# Side-chain swaps in a nanobody against a YbaB/EbfC family protein

The target was a YbaB/EbfC family nucleoid-associated protein from Traorella.

Target sequence: MNVQALLKQAQKMQSDLKKIEQELEMRTYVEENDLVCVECDGKYHITAIKIKSKNLEDLDILQDMIAVTVNKVIEKAKTEHEQELAKITGGVKMPGAF

Starting nanobody: QVQLQESGGGLVQAGGSLRLSCAASGGDFSKIDFAWFRQAPGKAREFAAGILSGDGSTDYEDSVKGRFTISRDNAKNTMYLQMNSLKPEDTAVYYCAAVAPVPIPGTGGPILAAYWGKGTQVTVSS

Here is the predicted structure of the unmutated complex.
Amino acid sequence: MNVQALLKQAQKMQSDLKKIEQELEMRTYVEENDLVCVECDGKYHITAIKIKSKNLEDLDILQDMIAVTVNKVIEKAKTEHEQELAKITGGVKMPGAF
Amino acid sequence: QVQLQESGGGLVQAGGSLRLSCAASGGDFSKIDFAWFRQAPGKAREFAAGILSGDGSTDYEDSVKGRFTISRDNAKNTMYLQMNSLKPEDTAVYYCAAVAPVPIPGTGGPILAAYWGKGTQVTVSS
């Protein structure tokens, strides 16, 4: 592969990376259980916490469930971002440069 | 982040010579592939010469073969273009370009990234 081909490949990978990063920032993620529903965006900001029962008597349980659900939705977002970013490098071969 | 800075441009009479330099900073110079592109007034930017980091192989656009020589000096982190037997049609802004591997966390390997210098003017008078 010559330098012109490598340059075109690099420009495409950079363009693809920018597009994917912009798209990932626009995504929303939801984690839900019997007590709460937590939403975050692609910048890992919590955008909503929705309590599903008006009759909760034990605030300690609710607080613990919120923390667990927040952690789960953040991990879901991070895992999906890693999976999408990994697609950019899949199948790339670099003669002599690496 | 690789940064590129060209120098060595100027005004020269037809038949003369110039040597362009492209100083690179950032990244691992030994893994950077380099090219010179040029853009004449009113025309698209066109490939002139390239050099691979691995085996050091070179490639030239037909109109410059035998007149231009691309080289690299790893000790100085600098790539060169020796331009001999210059013609008025060689008048252009000359750009240094680089292709380097860049690690991206979570991607399973580095991507290729392209970098460009700001360009240096070469003017060949009759």
């Amino acid at each position: 592969m010559n330098v012109q081909a490598l340059l075109k490949q690099a420009q495409k990978m950079q363009s693809d990376l920018k597009k994917i990063e912009q798209e990932l920032e626009m995504r929303t993620y939801v984690e839900e259980n019997d007590l709460v529903c937590v939403e975050c965006d692609g910048k890992y900001h919590i955008t909503a916490i929705k309590i599903k029962s008006k009759n909760l008597e034990d605030l300690d349980i609710l607080q613990d469930m919120i923390a667990v659900t927040v952690n789960k939705v953040i991990e879901k977002a991070k895992t999906e971002h890693e999976q999408e970013l990994a697609k950019i490098t899949g199948g790339v071969k670099m003669p002599g440069a690496f | 982040q690789v940064q590129l800075q060209e120098s060595g441009g100027g005004l020269v009479q037809a038949g003369g010579s110039l040597r362009l330099s492209c100083a690179a900073s950032g990244g691992d110079f030994s893994k950077i592939d380099f090219a010179w592109f040029r853009q004449a007034p009113g025309k698209a930017r066109e490939f002139a010469a390239g050099i691979l980091s691995g085996d050091g192989s070179t490639d030239y656009e037909d109109s410059v073969k035998g007149r231009f020589t691309i080289s690299r000096d790893n000790a100085k982190n600098t790539m060169y273009l020796q331009m001999n037997s210059l013609k008025p049609e060689d008048t252009a802004v000359y750009y240094c370009a680089a292709v380097a591997p860049v690690p991206i966390p979570g991607t399973g390997g580095p991507i290729l990234a392209a970098y460009w210098g700001k360009g240096t003017q070469v003017t060949v008078s009759s």

Residues are numbered sequentially along each chain, without an antibody numbering scheme. All structures and binding effects here were computed, and only experiments could confirm them.

The site comprised the target's N-terminal helix, a later helix bearing L85 and T89, and the tail bearing M94 and F98. The nanobody's CDR3 reached all three, while CDR1, CDR2 and the framework met the start of the N-terminal helix. Each trial was compared with the parent sequence, the best design up to that point, and only improvements were carried forward.

## Trial 1: G109I

The modeled complex suggested that G109I tightened binding relative to the parent sequence. This CDR3 glycine had only grazed target T89, whereas isoleucine packed against target L85 and A86. Adding a branched hydrocarbon side chain probably buried more of that helix's nonpolar surface. The backbone hydrogen bond to target Q14 also moved from binder A114 to L112. G109I was kept.

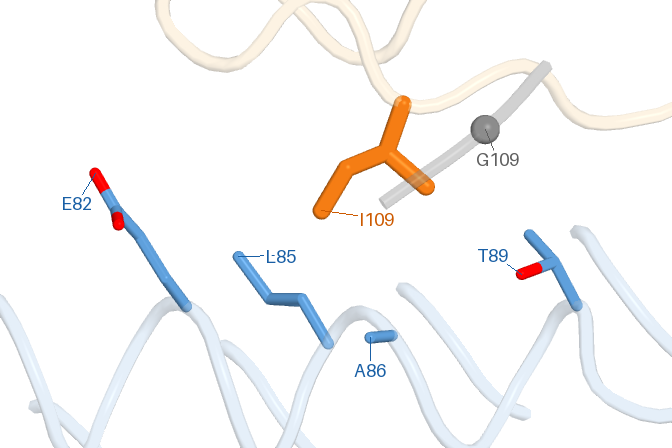
G109I by target E82, L85, A86 and T89, with the old binder laid onto the new pose (old side chain gray, new orange, target blue). These views use one predicted model apiece and draw its polar contacts as dashes; the text counts only contacts that most of the models share.

## Trial 2: S53G+P101G+A113V

Predicted binding for S53G+P101G+A113V was far weaker than for the parent sequence. In CDR3, P101 had rested on target P95 and A113 had brushed target A10 and Q14, while CDR2's S53 had skimmed the tail. The variant found no reliable placement. The glycines may have loosened the loops, but no swap could be singled out.

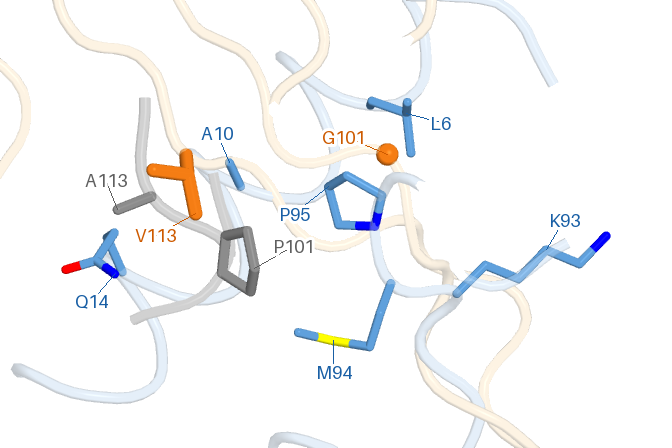
P101G and A113V, laid onto the earlier pose, by target A10, Q14 and P95.

## Trial 3: I111L+L112F

With I111L+L112F, affinity was expected to fall sharply. In CDR3, I111 had packed against target M13 and L17. L112 had nestled among target Q9, A10, M13, M94 and P95. Both swaps stayed hydrophobic, yet no dependable complex emerged, suggesting that shape mattered too.

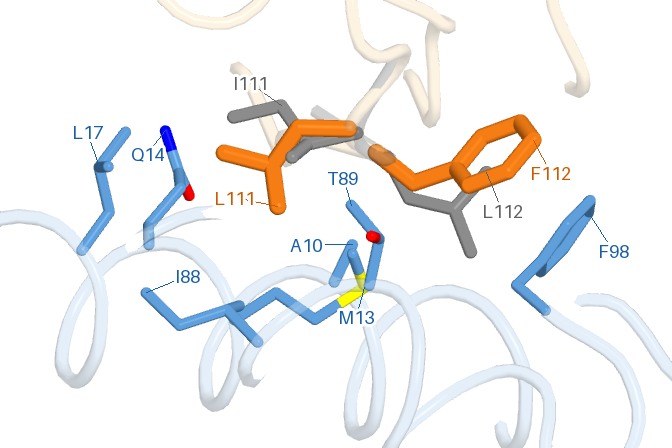
I111L and L112F by target A10, M13, Q14 and L17.

## Trial 4: A35Y

The computed verdict on A35Y was reduced binding. This CDR1 alanine had touched target V3. Tyrosine kept that contact, hydrogen-bonded to the V3 backbone and reached target L7. However, binder D33 and V99 lost target L6, and binder A97 lost L7. The ring may have disturbed more useful packing than it and its neighbors gained.

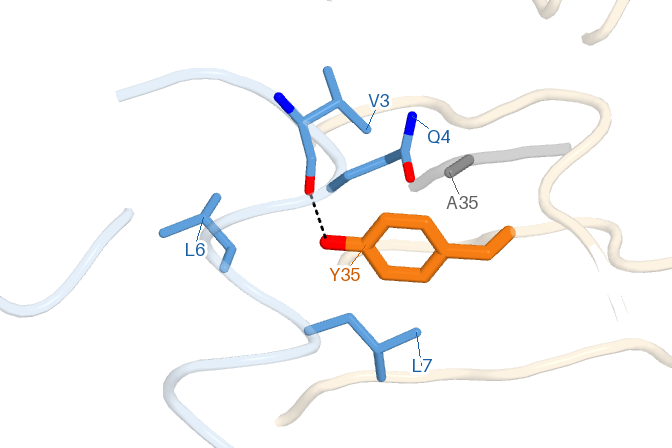
A35Y by target V3, Q4, L6 and L7.

## Trial 5: G54A

G54A was predicted to be a wash. The CDR2 glycine had barely reached target G96, and alanine made no lasting contact, so the added methyl apparently had nothing to bury. Binder P110 picked up target K93 without evident benefit.

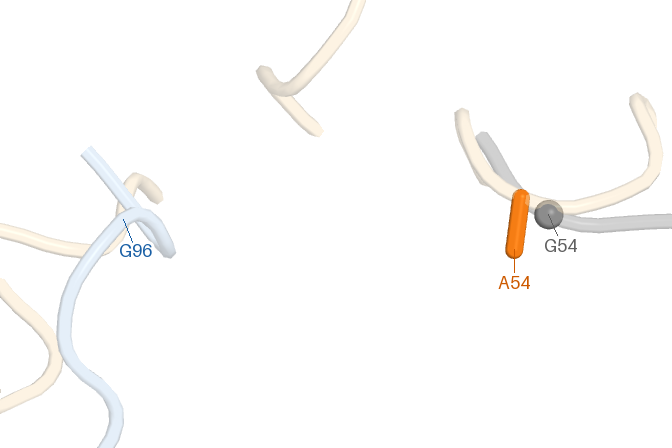
G54A by target G96.

## Trial 6: K31F+V99L

Modeling suggested that K31F+V99L greatly loosened binding. CDR1's K31 had only skirted target P95, but CDR3's V99 had packed against target L6 and L7. The variant could not be placed with confidence. The longer leucine may have crowded the helix, though the phenylalanine could also have been responsible.

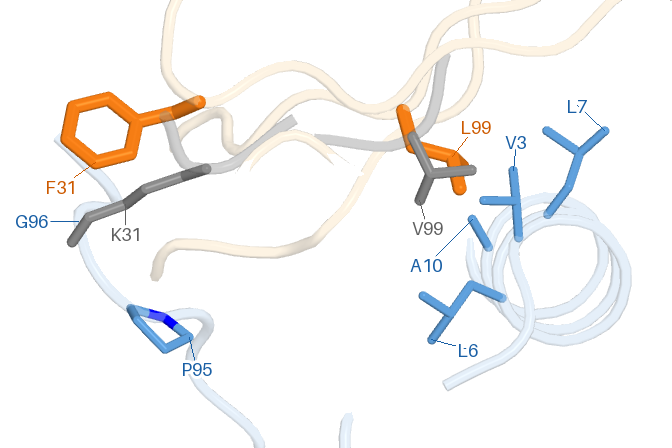
K31F and V99L by target L6, L7 and P95.

## Trial 7: V99S+I104R+I111R

Computed binding strength for V99S+I104R+I111R was far below that of the parent sequence. All three CDR3 residues had covered nonpolar target side chains: V99 on L6 and L7, I104 on L17 and L85, and I111 on M13 and L17. No credible pose remained, plausibly because burying polar and charged groups there cost them their water.

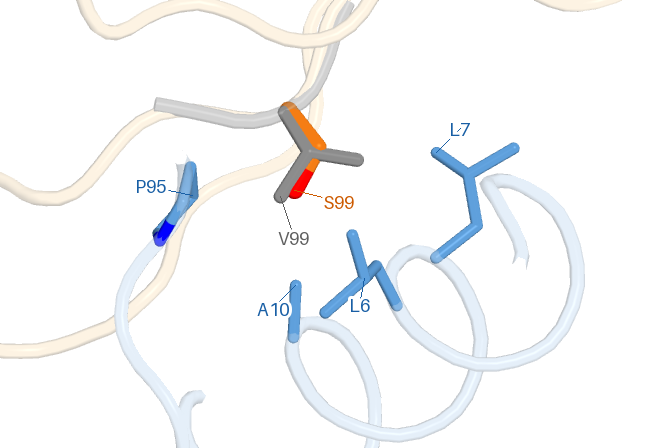
V99S, laid onto the earlier pose, by target L6, L7 and A10.

## Trial 8: L112Y

With L112Y, predicted affinity dropped steeply. The CDR3 leucine had sat between the target's N-terminal helix and tail, and with tyrosine the nanobody had no convincing position. This lone swap implicated position 112 directly: the rigid, hydroxyl-bearing ring probably did not fit the leucine's space.

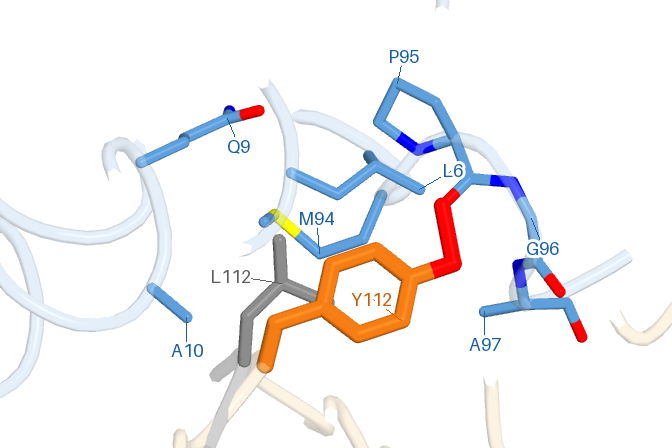
L112Y by target Q9, A10, M94 and P95.

## Trial 9: K31R+L52K+L112E

The modeled verdict on K31R+L52K+L112E was weaker binding. R31 stayed peripheral, and CDR2's K52 traded packing on target V3 for a hydrogen bond to the target M1 backbone. E112 retained only a slight touch on target A10, and the nanobody shifted. A carboxylate likely suited the leucine's largely nonpolar surroundings poorly, although the swap was not tested alone.

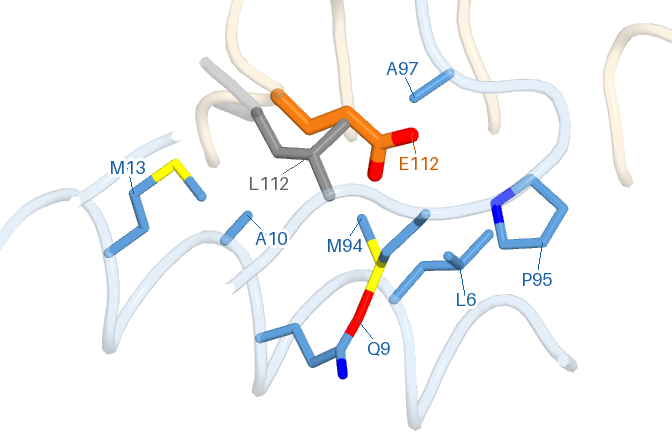
L112E by target Q9, A10, M13 and M94.

## Trial 10: S53F+G54S

S53F+G54S was expected to make little difference to binding. These CDR2 positions had lain at the fringe of the target's tail, near P95 and G96, and neither new residue held a contact. Even a large hydrophobic ring apparently offered nothing without a surface to pack against.

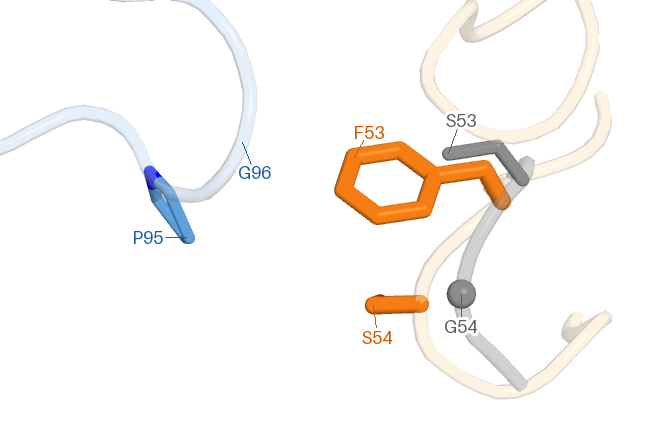
S53F and G54S by target P95 and G96.

## Trial 11: A97F+P101L

The models indicated that A97F+P101L weakened binding severely. In CDR3, binder A97 had packed against target L7, and P101 against target P95. No trustworthy pose was found. Both swaps added bulk at existing contacts, so either might have caused crowding.

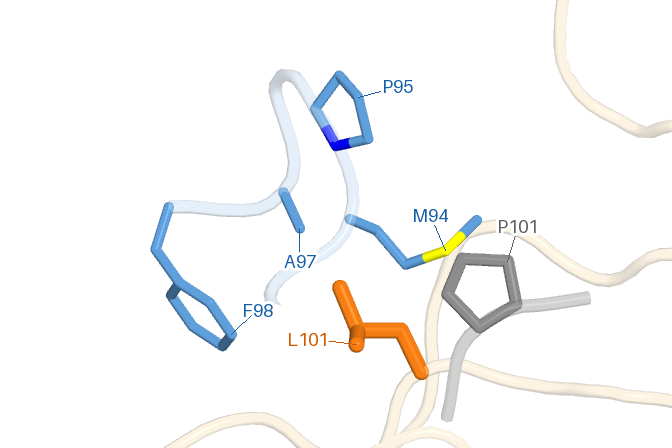
P101L by target M94, P95, A97 and F98.

## Trial 12: T107W+L112N

Predicted binding for T107W+L112N was weaker than for the parent sequence. In CDR3, tryptophan turned a glancing contact with target L85 into packing on target L85, A86 and V92. The polar N112, however, only brushed target A10. The pose moved, and binder I104 lost target L17. Losing the leucine's packing may have outweighed anything tryptophan added.

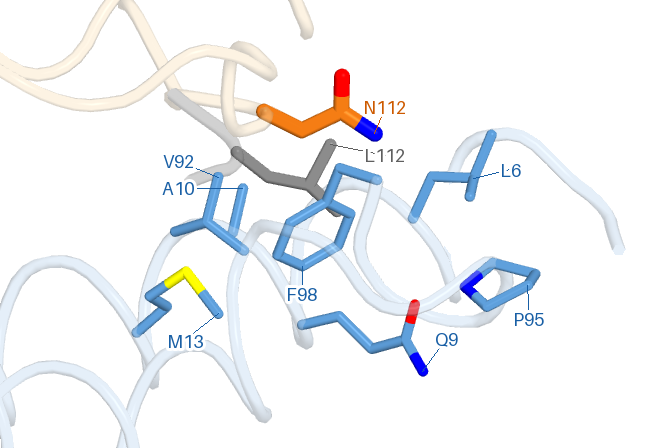
L112N by target Q9, A10, M13 and P95.

## Trial 13: A100L+L112W

With A100L+L112W, affinity was expected to decrease greatly. CDR3's A100 had made no steady contact, while L112 had been closely surrounded by the target. The variant lacked a reliable pose, like the others with an aromatic residue at 112. Excess bulk there was plausible, though A100L may have contributed.

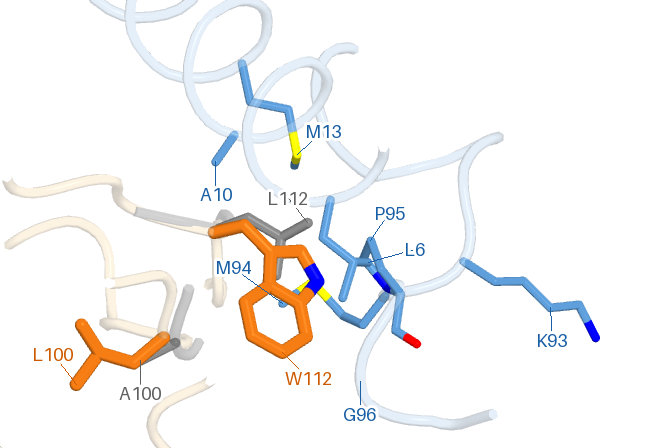
A100L and L112W by target A10, M13, M94 and P95.

## Trial 14: P101V+A114P

The computed verdict on P101V+A114P was improved binding. In CDR3, valine extended position 101's contact from target P95 to target M94 and A97 as well. Proline turned position 114's faint contacts into packing on target A10, Q11 and Q14, and may have stiffened the loop. This trial could not divide the credit. Both swaps joined G109I in the parent sequence.

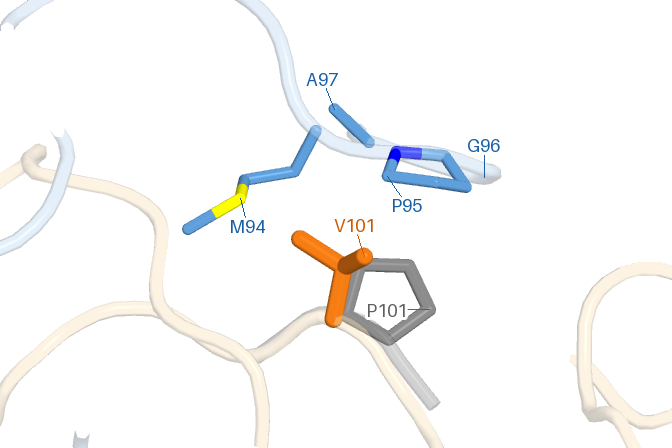
P101V by target M94, P95, G96 and A97.

## Trial 15: L52R+S53A+I111Y

L52R+S53A+I111Y was predicted to be an improvement. In CDR2, arginine kept the packing on target V3, added target L6 and hydrogen-bonded to the target M1 backbone, uses that suited its long stem and polar tip. A53 made no stable contact. CDR3's Y111 retained target M13 and L17 and reached T89, spanning both helices.

Binder D59 also gained a hydrogen bond to target N2, while L112 lost its bond to target Q14. All three swaps were kept, with their separate contributions unknown.

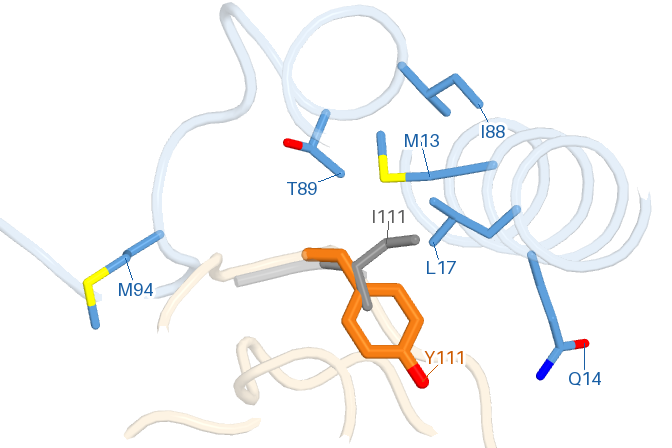
I111Y by target M13, L17 and T89.

## Trial 16: P110I+L112T

Modeling suggested that P110I+L112T loosened binding drastically. In CDR3, P110 had just grazed target T89, and L112 now packed on target Q9 and A10. The variant had no dependable placement. Removing proline may have relaxed the loop, or the shorter, more polar threonine may have left a gap.

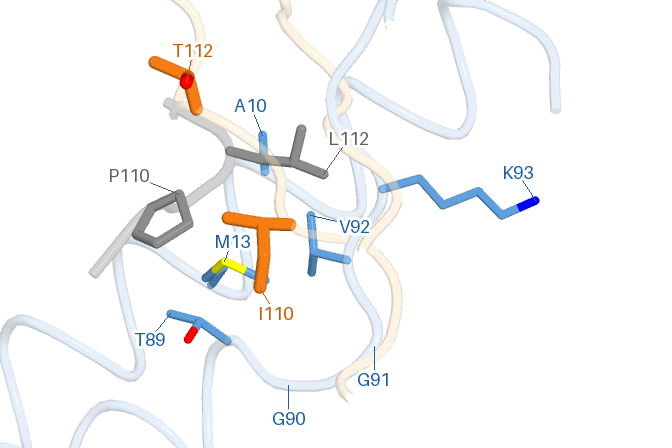
P110I and L112T, laid onto the earlier pose, by target A10, M13 and T89.

## Trial 17: F34L+V99A+P114L

Computed binding for F34L+V99A+P114L was weaker than for the parent sequence. CDR1's position 34 remained marginal to target V3, and the smaller A99 hardly reached target L6 and L7. L114 kept target Q11, gained L7 and exchanged packing on A10 and Q14 for a backbone hydrogen bond to Q14. Thinner packing at 99 was one possible cause.

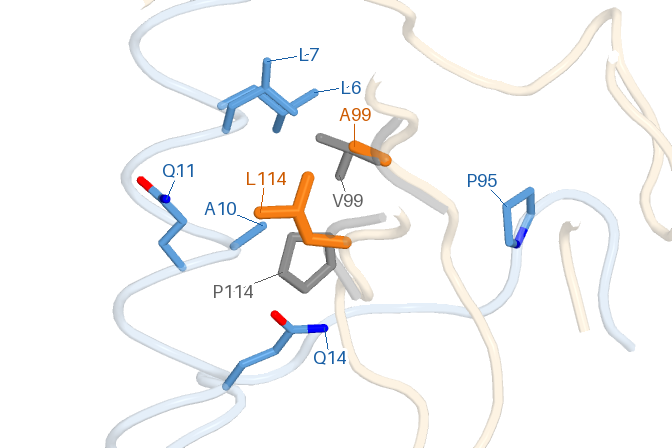
V99A and P114L by target L6, L7, A10, Q11 and Q14.

## Trial 18: V101P

With V101P, predicted affinity fell sharply. Valine had packed against target M94 and P95, and restoring the original proline left no confident complex. The valine therefore mattered in this parent sequence. Earlier designs had accommodated proline, and the contacts did not explain the difference.

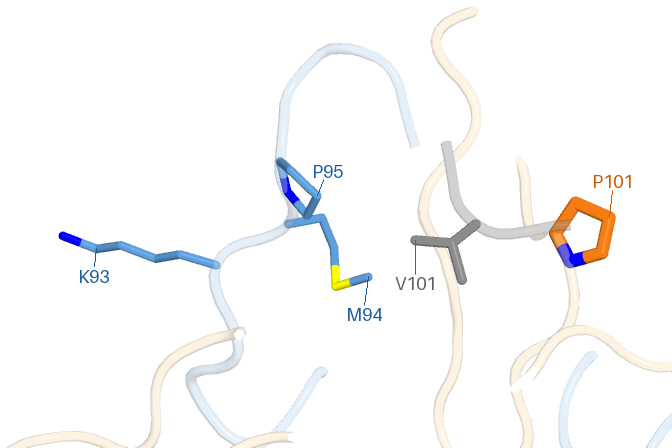
V101P by target K93, M94 and P95.

## What the target favored

The best design came from trial 15 and carried L52R+S53A+P101V+G109I+I111Y+A114P. It was predicted to bind far better than the starting nanobody, with moderate confidence in its interface.

Final nanobody: QVQLQESGGGLVQAGGSLRLSCAASGGDFSKIDFAWFRQAPGKAREFAAGIRAGDGSTDYEDSVKGRFTISRDNAKNTMYLQMNSLKPEDTAVYYCAAVAVVPIPGTGIPYLAPYWGKGTQVTVSS

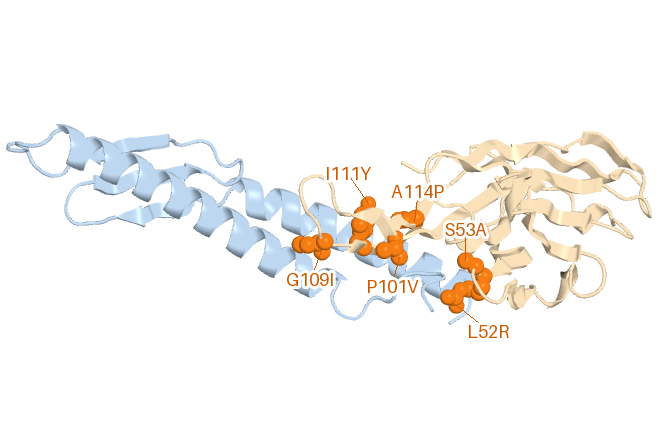
The final complex, with the target pale blue, the binder pale orange and the changed side chains as orange spheres.

The predictions favored well-fitted nonpolar side chains in CDR3. Binder V99, L112 and P114 lined the target's N-terminal helix, I109 lay on the later helix, I104 and Y111 bridged the two, and V101 held the tail. Single swaps supported I109, L112 and V101 most directly. Framework F37, F47 and W116 added packing around target Q4 and L7, while R52 and D59 supplied hydrogen bonds at the target's N-terminus. Binder positions 53 and 54 seemed to matter little.

The predictions argued against tyrosine at binder position 35 or 112, and against returning to proline at 101. On evidence from combined swaps, they also discouraged other aromatic or polar residues at 112, resizing V99, and placing charges at 104 and 111.